# Mutating a nanobody against an Ig-like domain

A phenylalanine lies exposed on a β-strand of our target, an Ig-like domain-containing protein. Around its ring are small hydrophobic side chains, several charged residues and a short loop. The binder facing this surface is a nanobody.

Target sequence: MATASNEFKLIRPSDGERYNRSAVTLSCRLSPEISAVNMEIRWFKGTDCVCVYKDRHVTEGRGYEGRVSLFTQELERGNVSLQLRDCTRSDEGHYLCQVTDGDRTEEITVEMICKCS

Starting nanobody: DVQLVESGGGLVQPGGSLRLSCAASGFTSGIPIMSWFRQAPGKEREFIGAISVSLGTTYYAVSEKGRFTISRDNSKNTLYLQMNSLRPEDTAVYYCAARAQYREGGRFESEFYWGQGTLVTVSS

In silico complex, binder last:
Amino acid sequence: MATASNEFKLIRPSDGERYNRSAVTLSCRLSPEISAVNMEIRWFKGTDCVCVYKDRHVTEGRGYEGRVSLFTQELERGNVSLQLRDCTRSDEGHYLCQVTDGDRTEEITVEMICKCS
Amino acid sequence: DVQLVESGGGLVQPGGSLRLSCAASGFTSGIPIMSWFRQAPGKEREFIGAISVSLGTTYYAVSEKGRFTISRDNSKNTLYLQMNSLRPEDTAVYYCAARAQYREGGRFESEFYWGQGTLVTVSS
Repeated sequence: MATASNEFKLIRPSDGERYNRSAVTLSCRLSPEISAVNMEIRWFKGTDCVCVYKDRHVTEGRGYEGRVSLFTQELERGNVSLQLRDCTRSDEGHYLCQVTDGDRTEEITVEMICKCS
Repeated sequence: DVQLVESGGGLVQPGGSLRLSCAASGFTSGIPIMSWFRQAPGKEREFIGAISVSLGTTYYAVSEKGRFTISRDNSKNTLYLQMNSLRPEDTAVYYCAARAQYREGGRFESEFYWGQGTLVTVSS
């Protein structure tokens, strides 16, 4: 009676592209909506690690302290999106959302365009 | 010890193509991302693009227009940069890079590794 492992993919919901002068949400969600509470979540910009969630602990990347967060109350529903505050043009570009559950890893890229100024 | 060794640079005519390689060795912990940068004379190093080591997902600088393709050979631990439709402004030293990431005393720390670079010259 073993159950199949939880399979999932990462998606960028079409209604998740919202831009705010002080904050931007980089949308990434599991599909189907399974809990990510016990998963590893890593966000990267280029080679820089922006944010890591592991063992129910969030670690902000060097240079991002105080500017990034996850929606940790939403992890139960597979929302692994990143919030980036106080963005500048140097924050623009492609980000990688990486989620690992055991031996399974899924990834997508999310483009950030900062409308600051 | 960590080594990144680029190869494949050289002189090429405008409109030509070139494939660069980066052999990686000596990594003792997971390296999540490998990337390509370039530095033209008198300019700062410029990000070209990156590839995730786990799934091979690629992503590129916003300014990149699809002339360059990054790939990785998992069995040989080799990163590639395929450059097509080369222009004189692509003349630069091209670098392979990786960042090892770890935690120390509860803080997130990292160490960045560069290759020595390979020169690409695009001219008539």

All structures and outcomes here are computed, and none has been checked by experiment. Numbering runs sequentially along each chain, without an antibody scheme. Each round mutates the template, meaning the best design so far, and is judged against it.

## Round 1: glycine in place of Arg99

Glycine in place of Arg99, in the binder's CDR3 loop, is expected to enhance affinity greatly. The arginine forms a salt bridge with target Asp48, whereas glycine only grazes target Thr47.

The surroundings change too. Binder Gln101 gains a backbone-to-backbone hydrogen bond with Thr47, and binder Phe37 and Ala100 settle against the target, while Ile33 and Phe108 lose some packing. Glycine's flexibility may let CDR3 adopt a shape worth more than the salt bridge. This variant becomes the template.

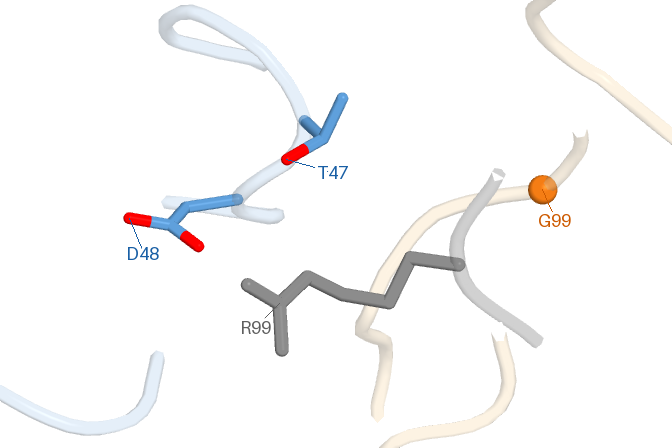
Glycine (orange, new) in place of Arg99 (gray, old), with target Thr47 and Asp48 (blue). Here and below, any dashes link polar atoms that lie close in one sampled model; a bond that most other predictions lack is treated as absent in the text.

## Round 2: alanine in place of Ser54

With alanine in place of Ser54 in CDR2, predicted binding is stronger. Serine hydrogen-bonds to target Glu107, while alanine merely brushes target Gln98, Thr105 and Glu107. A hydroxyl must shed water to bind, and this one may not repay the cost when binder Ser52 and Thr57 already serve the same glutamate. The alanine is kept.

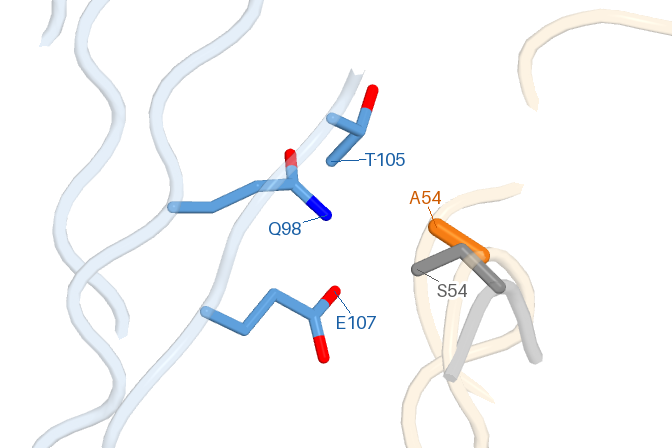
Alanine in place of Ser54, with target Gln98, Thr105 and Glu107.

## Round 3: valine in place of Pro32

Valine in place of Pro32 in CDR1 leaves predicted affinity about the same. Both side chains rest on the target's exposed phenylalanine, Phe44. The pose shifts, adding hydrogen bonds from binder Ser35 to target Thr47 and from binder Gln101 to target Arg42, but giving up the contacts gained in round 1. The exchange seems to balance out, and the template stays.

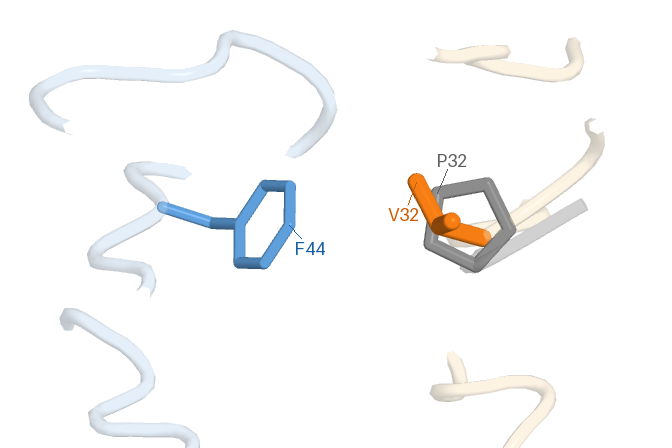
Valine in place of Pro32, with target Phe44.

## Round 4: leucine in place of Gln101

Leucine in place of Gln101 in CDR3 is predicted to be severely damaging. In the template, the glutamine's backbone hydrogen-bonds to the backbones of target Thr47 and Cys49. The variant has no reliable pose, so its contacts cannot explain the result. Leucine has the same backbone groups, which suggests trouble fitting its side chain into this version of the loop. It is set aside.

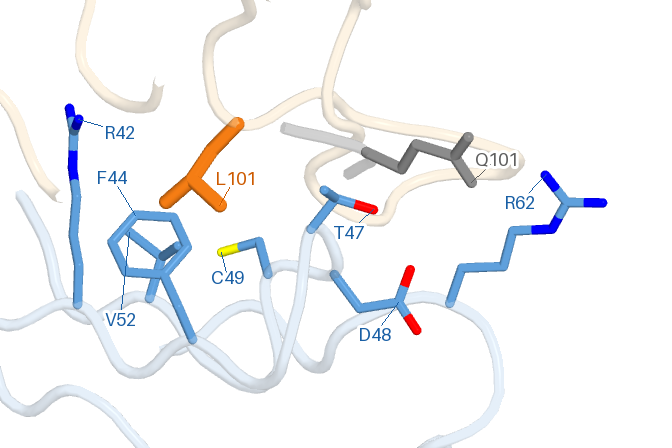
Leucine in place of Gln101, overlaid on the template's pose, with target Thr47, Asp48 and Cys49 among the residues drawn.

## Round 5: tyrosine in place of Leu55, leucine in place of Phe108

Predicted affinity decreases sharply with tyrosine in place of Leu55 in CDR2 and leucine in place of Phe108 in CDR3. Leu55 lies along target Thr105, Glu106 and Glu107, but tyrosine keeps only Glu107. Position 108 has no consistent target contact either way. A rigid ring fitting poorly along the strand is a plausible cause, though neither mutation is tested alone. Both are dropped.

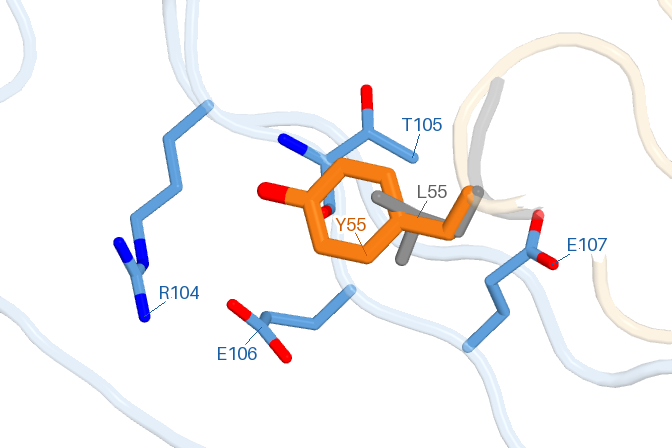
Tyrosine in place of Leu55, with target Arg104, Thr105, Glu106 and Glu107.

## Round 6: tryptophan in place of Tyr102

Tryptophan in place of Tyr102 in CDR3 is expected to reduce affinity. Tyrosine sits against target Cys49 and Val52, and tryptophan keeps both while reaching target Thr59, Glu60 and Gly61. The contacts do not explain the loss, a reminder that covering more surface need not improve a design. Tyrosine stays.

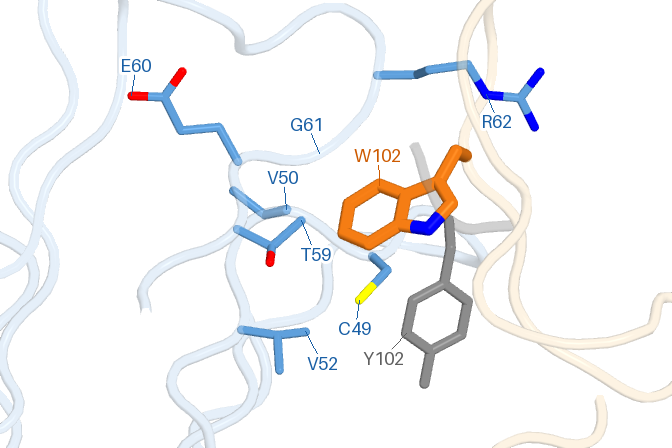
Tryptophan in place of Tyr102, with target residues including Cys49, Val52 and Thr59.

## Round 7: serine in place of Thr57, leucine in place of Gln101

With serine in place of Thr57 in CDR2 and leucine in place of Gln101, predicted binding is much weaker. Threonine hydrogen-bonds to target Glu107 and leans on target Leu96. Serine retains the hydroxyl but lacks the methyl group. No dependable pose emerges, and since the leucine alone does similar harm on this template, the serine's effect is unknown. Neither is kept.

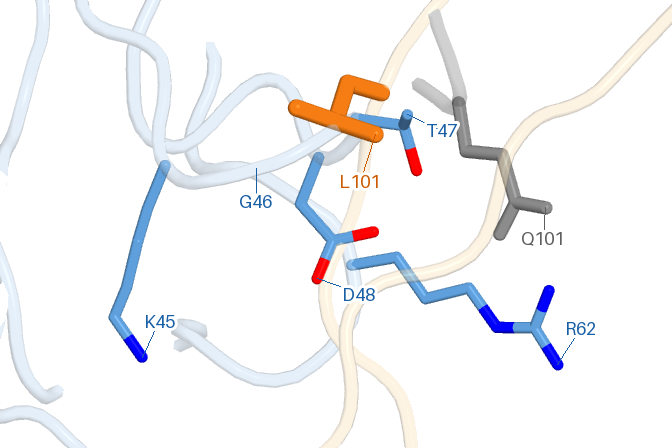
Leucine in place of Gln101, overlaid on the template's pose, with target Lys45 through Asp48 and Arg62.

## Round 8: arginine in place of Tyr59

Arginine in place of Tyr59 in CDR2 is expected to reduce affinity greatly. The tyrosine does two jobs, hydrogen-bonding to the backbone of target Gly46 and packing against that glycine and target Leu96. The variant cannot be placed with confidence. A flexible, charged side chain is probably a poor substitute for a flat ring on this patch, and the template is unchanged.

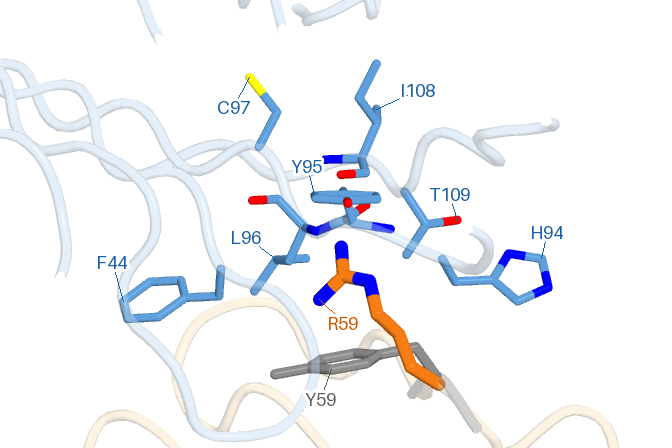
Arginine in place of Tyr59, overlaid on the template's pose, with target residues including Phe44, His94 and Leu96.

## Round 9: leucine in place of Gln101, valine in place of Phe112

With leucine in place of Gln101 and valine in place of Phe112, both in CDR3, predicted affinity increases. The pose shifts, and position 101 trades its backbone hydrogen bonds for packing against target Arg42, Cys49 and Val52. Valine touches target Thr47, as the phenylalanine does.

Binder Ser35 gains a hydrogen bond to Thr47, and binder Arg103 forms a salt bridge with target Asp55, albeit near the like charge of target Lys54. Binder Phe37, Ala100 and Tyr102 lose some packing.

Since leucine alone is predicted to be damaging, the valine evidently changes its context, perhaps by giving the loop room to bring leucine onto the hydrophobic patch. Valine's effect on its own is unknown. Both enter the template.

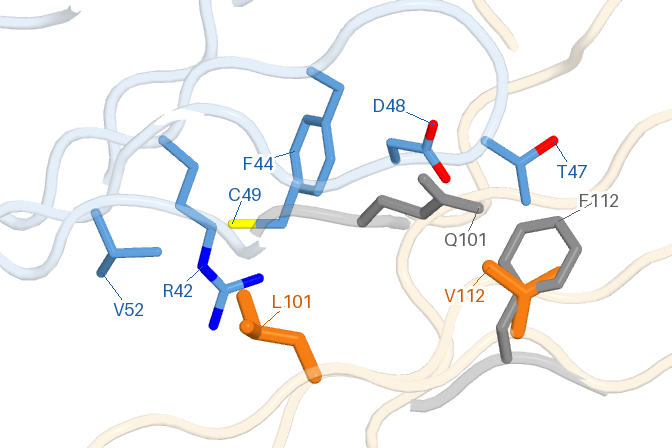
Leucine in place of Gln101 and valine in place of Phe112, with the old binder overlaid on the new pose and target residues including Arg42, Thr47, Cys49 and Val52.

## Round 10: tryptophan in place of Ile33, serine in place of Phe108

Tryptophan in place of Ile33 in CDR1, together with serine in place of Phe108, is predicted to be highly damaging. Ile33 rests on target Phe44, and Phe108 now covers target Val52, Lys54 and Thr59. The variant lacks a trustworthy pose. Crowding at 33, lost hydrophobic cover at 108, or both could be responsible. The pair is discarded.

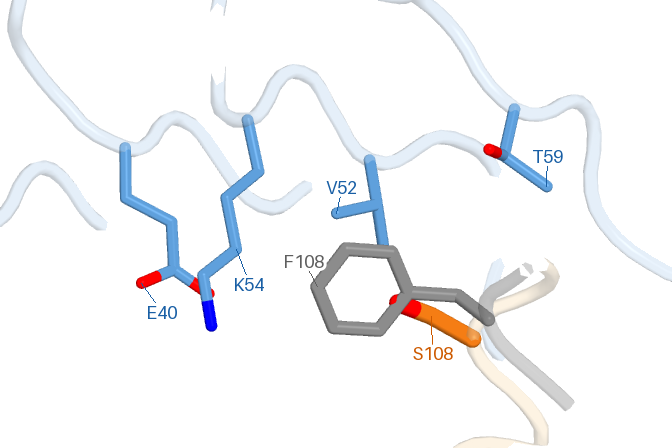
Serine in place of Phe108, with target Glu40, Val52, Lys54 and Thr59.

## Round 11: lysine in place of Arg103, leucine in place of Phe108

Lysine in place of Arg103 and leucine in place of Phe108 are predicted to be tolerated, with no clear gain. Lysine only skims target Asp55, losing the salt bridge, and leucine retains just target Val52. Binder Leu101 moves from Val52 to target Phe44, and binder Ile33 picks up target Thr47. These adjustments may compensate, or the lost contacts may count for little. The template stands.

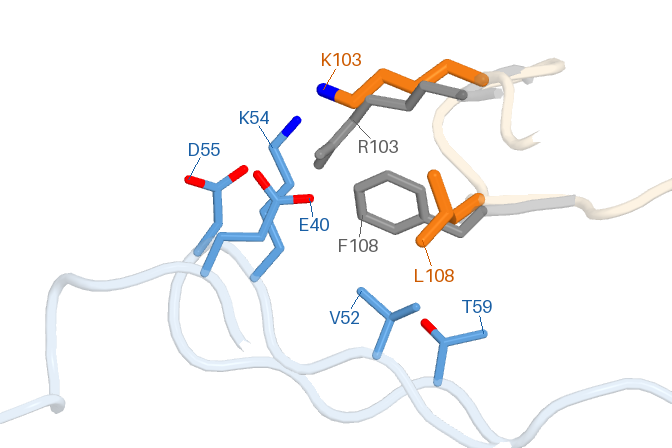
Lysine in place of Arg103 and leucine in place of Phe108, with target residues including Val52, Lys54 and Asp55.

## Round 12: leucine in place of Tyr59, serine in place of Ala98

With leucine in place of Tyr59 and serine in place of Ala98 in CDR3, predicted binding is far weaker. Leucine keeps the tyrosine's contacts with target His94 and Thr109 but loses Leu96 and Gly46, including the hydrogen bond. Position 98 hardly meets target Thr47 in either form. That points toward position 59, although the serine cannot be cleared. Neither carries forward.

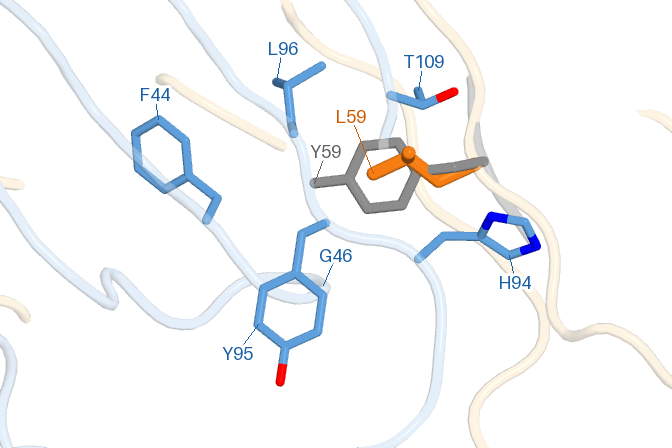
Leucine in place of Tyr59, with target residues including Gly46, His94, Leu96 and Thr109.

## Round 13: threonine in place of Ser52

Threonine in place of Ser52 in CDR2 is expected to reduce affinity. It preserves the hydrogen bond to target Glu107 and adds packing against that residue and target Leu96. However, binder Thr57 moves off Leu96 onto Glu107, and binder Leu55 loses target Thr105. The extra methyl group seems to displace well-seated neighbours, so serine remains.

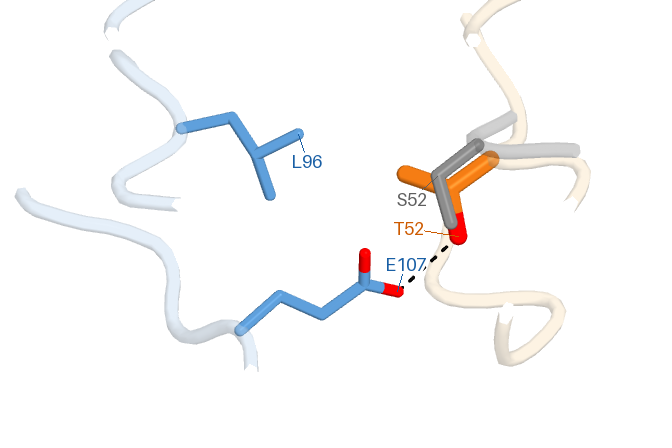
Threonine in place of Ser52, with target Leu96 and Glu107.

## Round 14: glutamine in place of Tyr59, serine in place of Ala98

With glutamine in place of Tyr59 and serine in place of Ala98, predicted affinity decreases steeply. Glutamine can form hydrogen bonds, yet here it makes only glancing contact around target Gly46, His94 and Leu96. Binder Ala50 gains Gly46, while binder Leu101 loses target Val52. The missing ring is the likely cause, though the serine again clouds the comparison. Both are rejected.

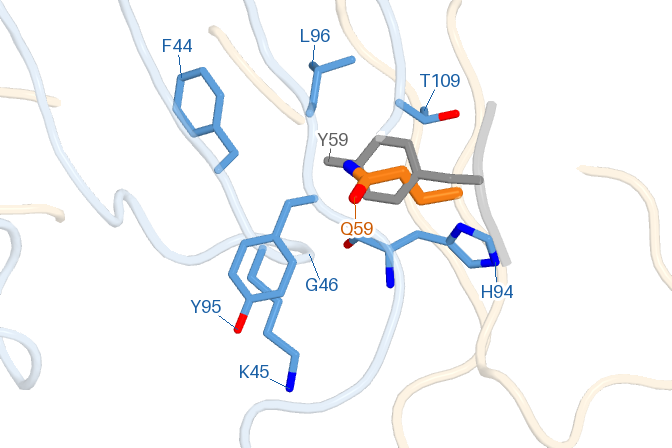
Glutamine in place of Tyr59, with target residues including Gly46, His94, Leu96 and Thr109.

## Round 15: tryptophan in place of Pro32

Tryptophan in place of Pro32 leaves predicted binding essentially unchanged. The large ring keeps target Phe44 and extends to target Arg42 and Gln98, while binder Ile33 and Thr57 also gain contacts. Why these additions bring no benefit is unclear. The template keeps its proline.

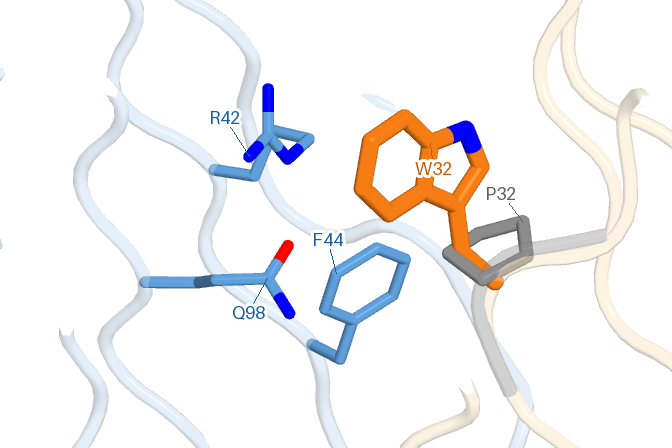
Tryptophan in place of Pro32, with target Arg42, Phe44 and Gln98.

## The resulting design

The best design is the template from round 9, with glycine in place of Arg99, alanine in place of Ser54, leucine in place of Gln101 and valine in place of Phe112. Its predicted binding is far stronger than the starting nanobody's, and its interface is modelled with confidence.

Final sequence: DVQLVESGGGLVQPGGSLRLSCAASGFTSGIPIMSWFRQAPGKEREFIGAISVALGTTYYAVSEKGRFTISRDNSKNTLYLQMNSLRPEDTAVYYCAAGALYREGGRFESEVYWGQGTLVTVSS

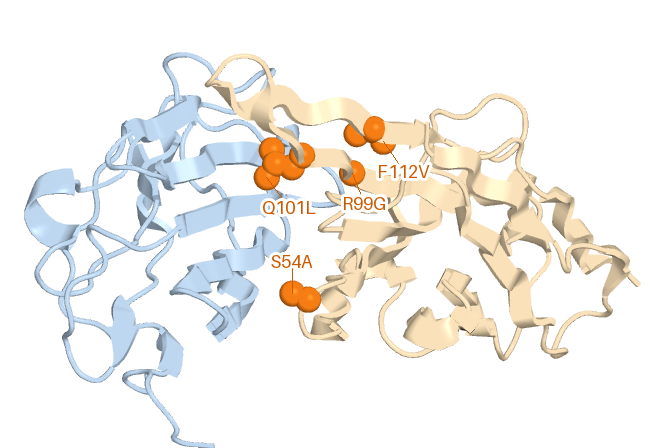
The whole final complex, with the target pale blue, the binder pale orange and the side chains that differ from the start as orange spheres.

## What this target wants from a binder

In CDR2, the predictions favor tyrosine at 59, whose ring and hydroxyl span target Gly46, His94, Leu96 and Thr109. Every variant replacing it fares far worse, though only arginine is tested alone. Around target Glu107, they favor small hydrogen-bonding side chains at 52 and 57, alanine at 54 and probably leucine at 55.

In CDR3, they favor glycine at 99 and, as a pair, leucine at 101 with valine at 112, placing hydrophobic bulk against target Cys49 and Val52. Lysine at 103 with leucine at 108 serves about as well as arginine with phenylalanine. In CDR1, nonpolar residues at 32 and 33 cover target Phe44, and position 32 accepts proline, valine or tryptophan.

The predictions argue against extra bulk at 52 or 102, leucine at 101 while 112 remains phenylalanine, and tryptophan at 33 combined with serine at 108. They favor side chains that fit with their neighbours, even at the price of a salt bridge or a hydrogen bond.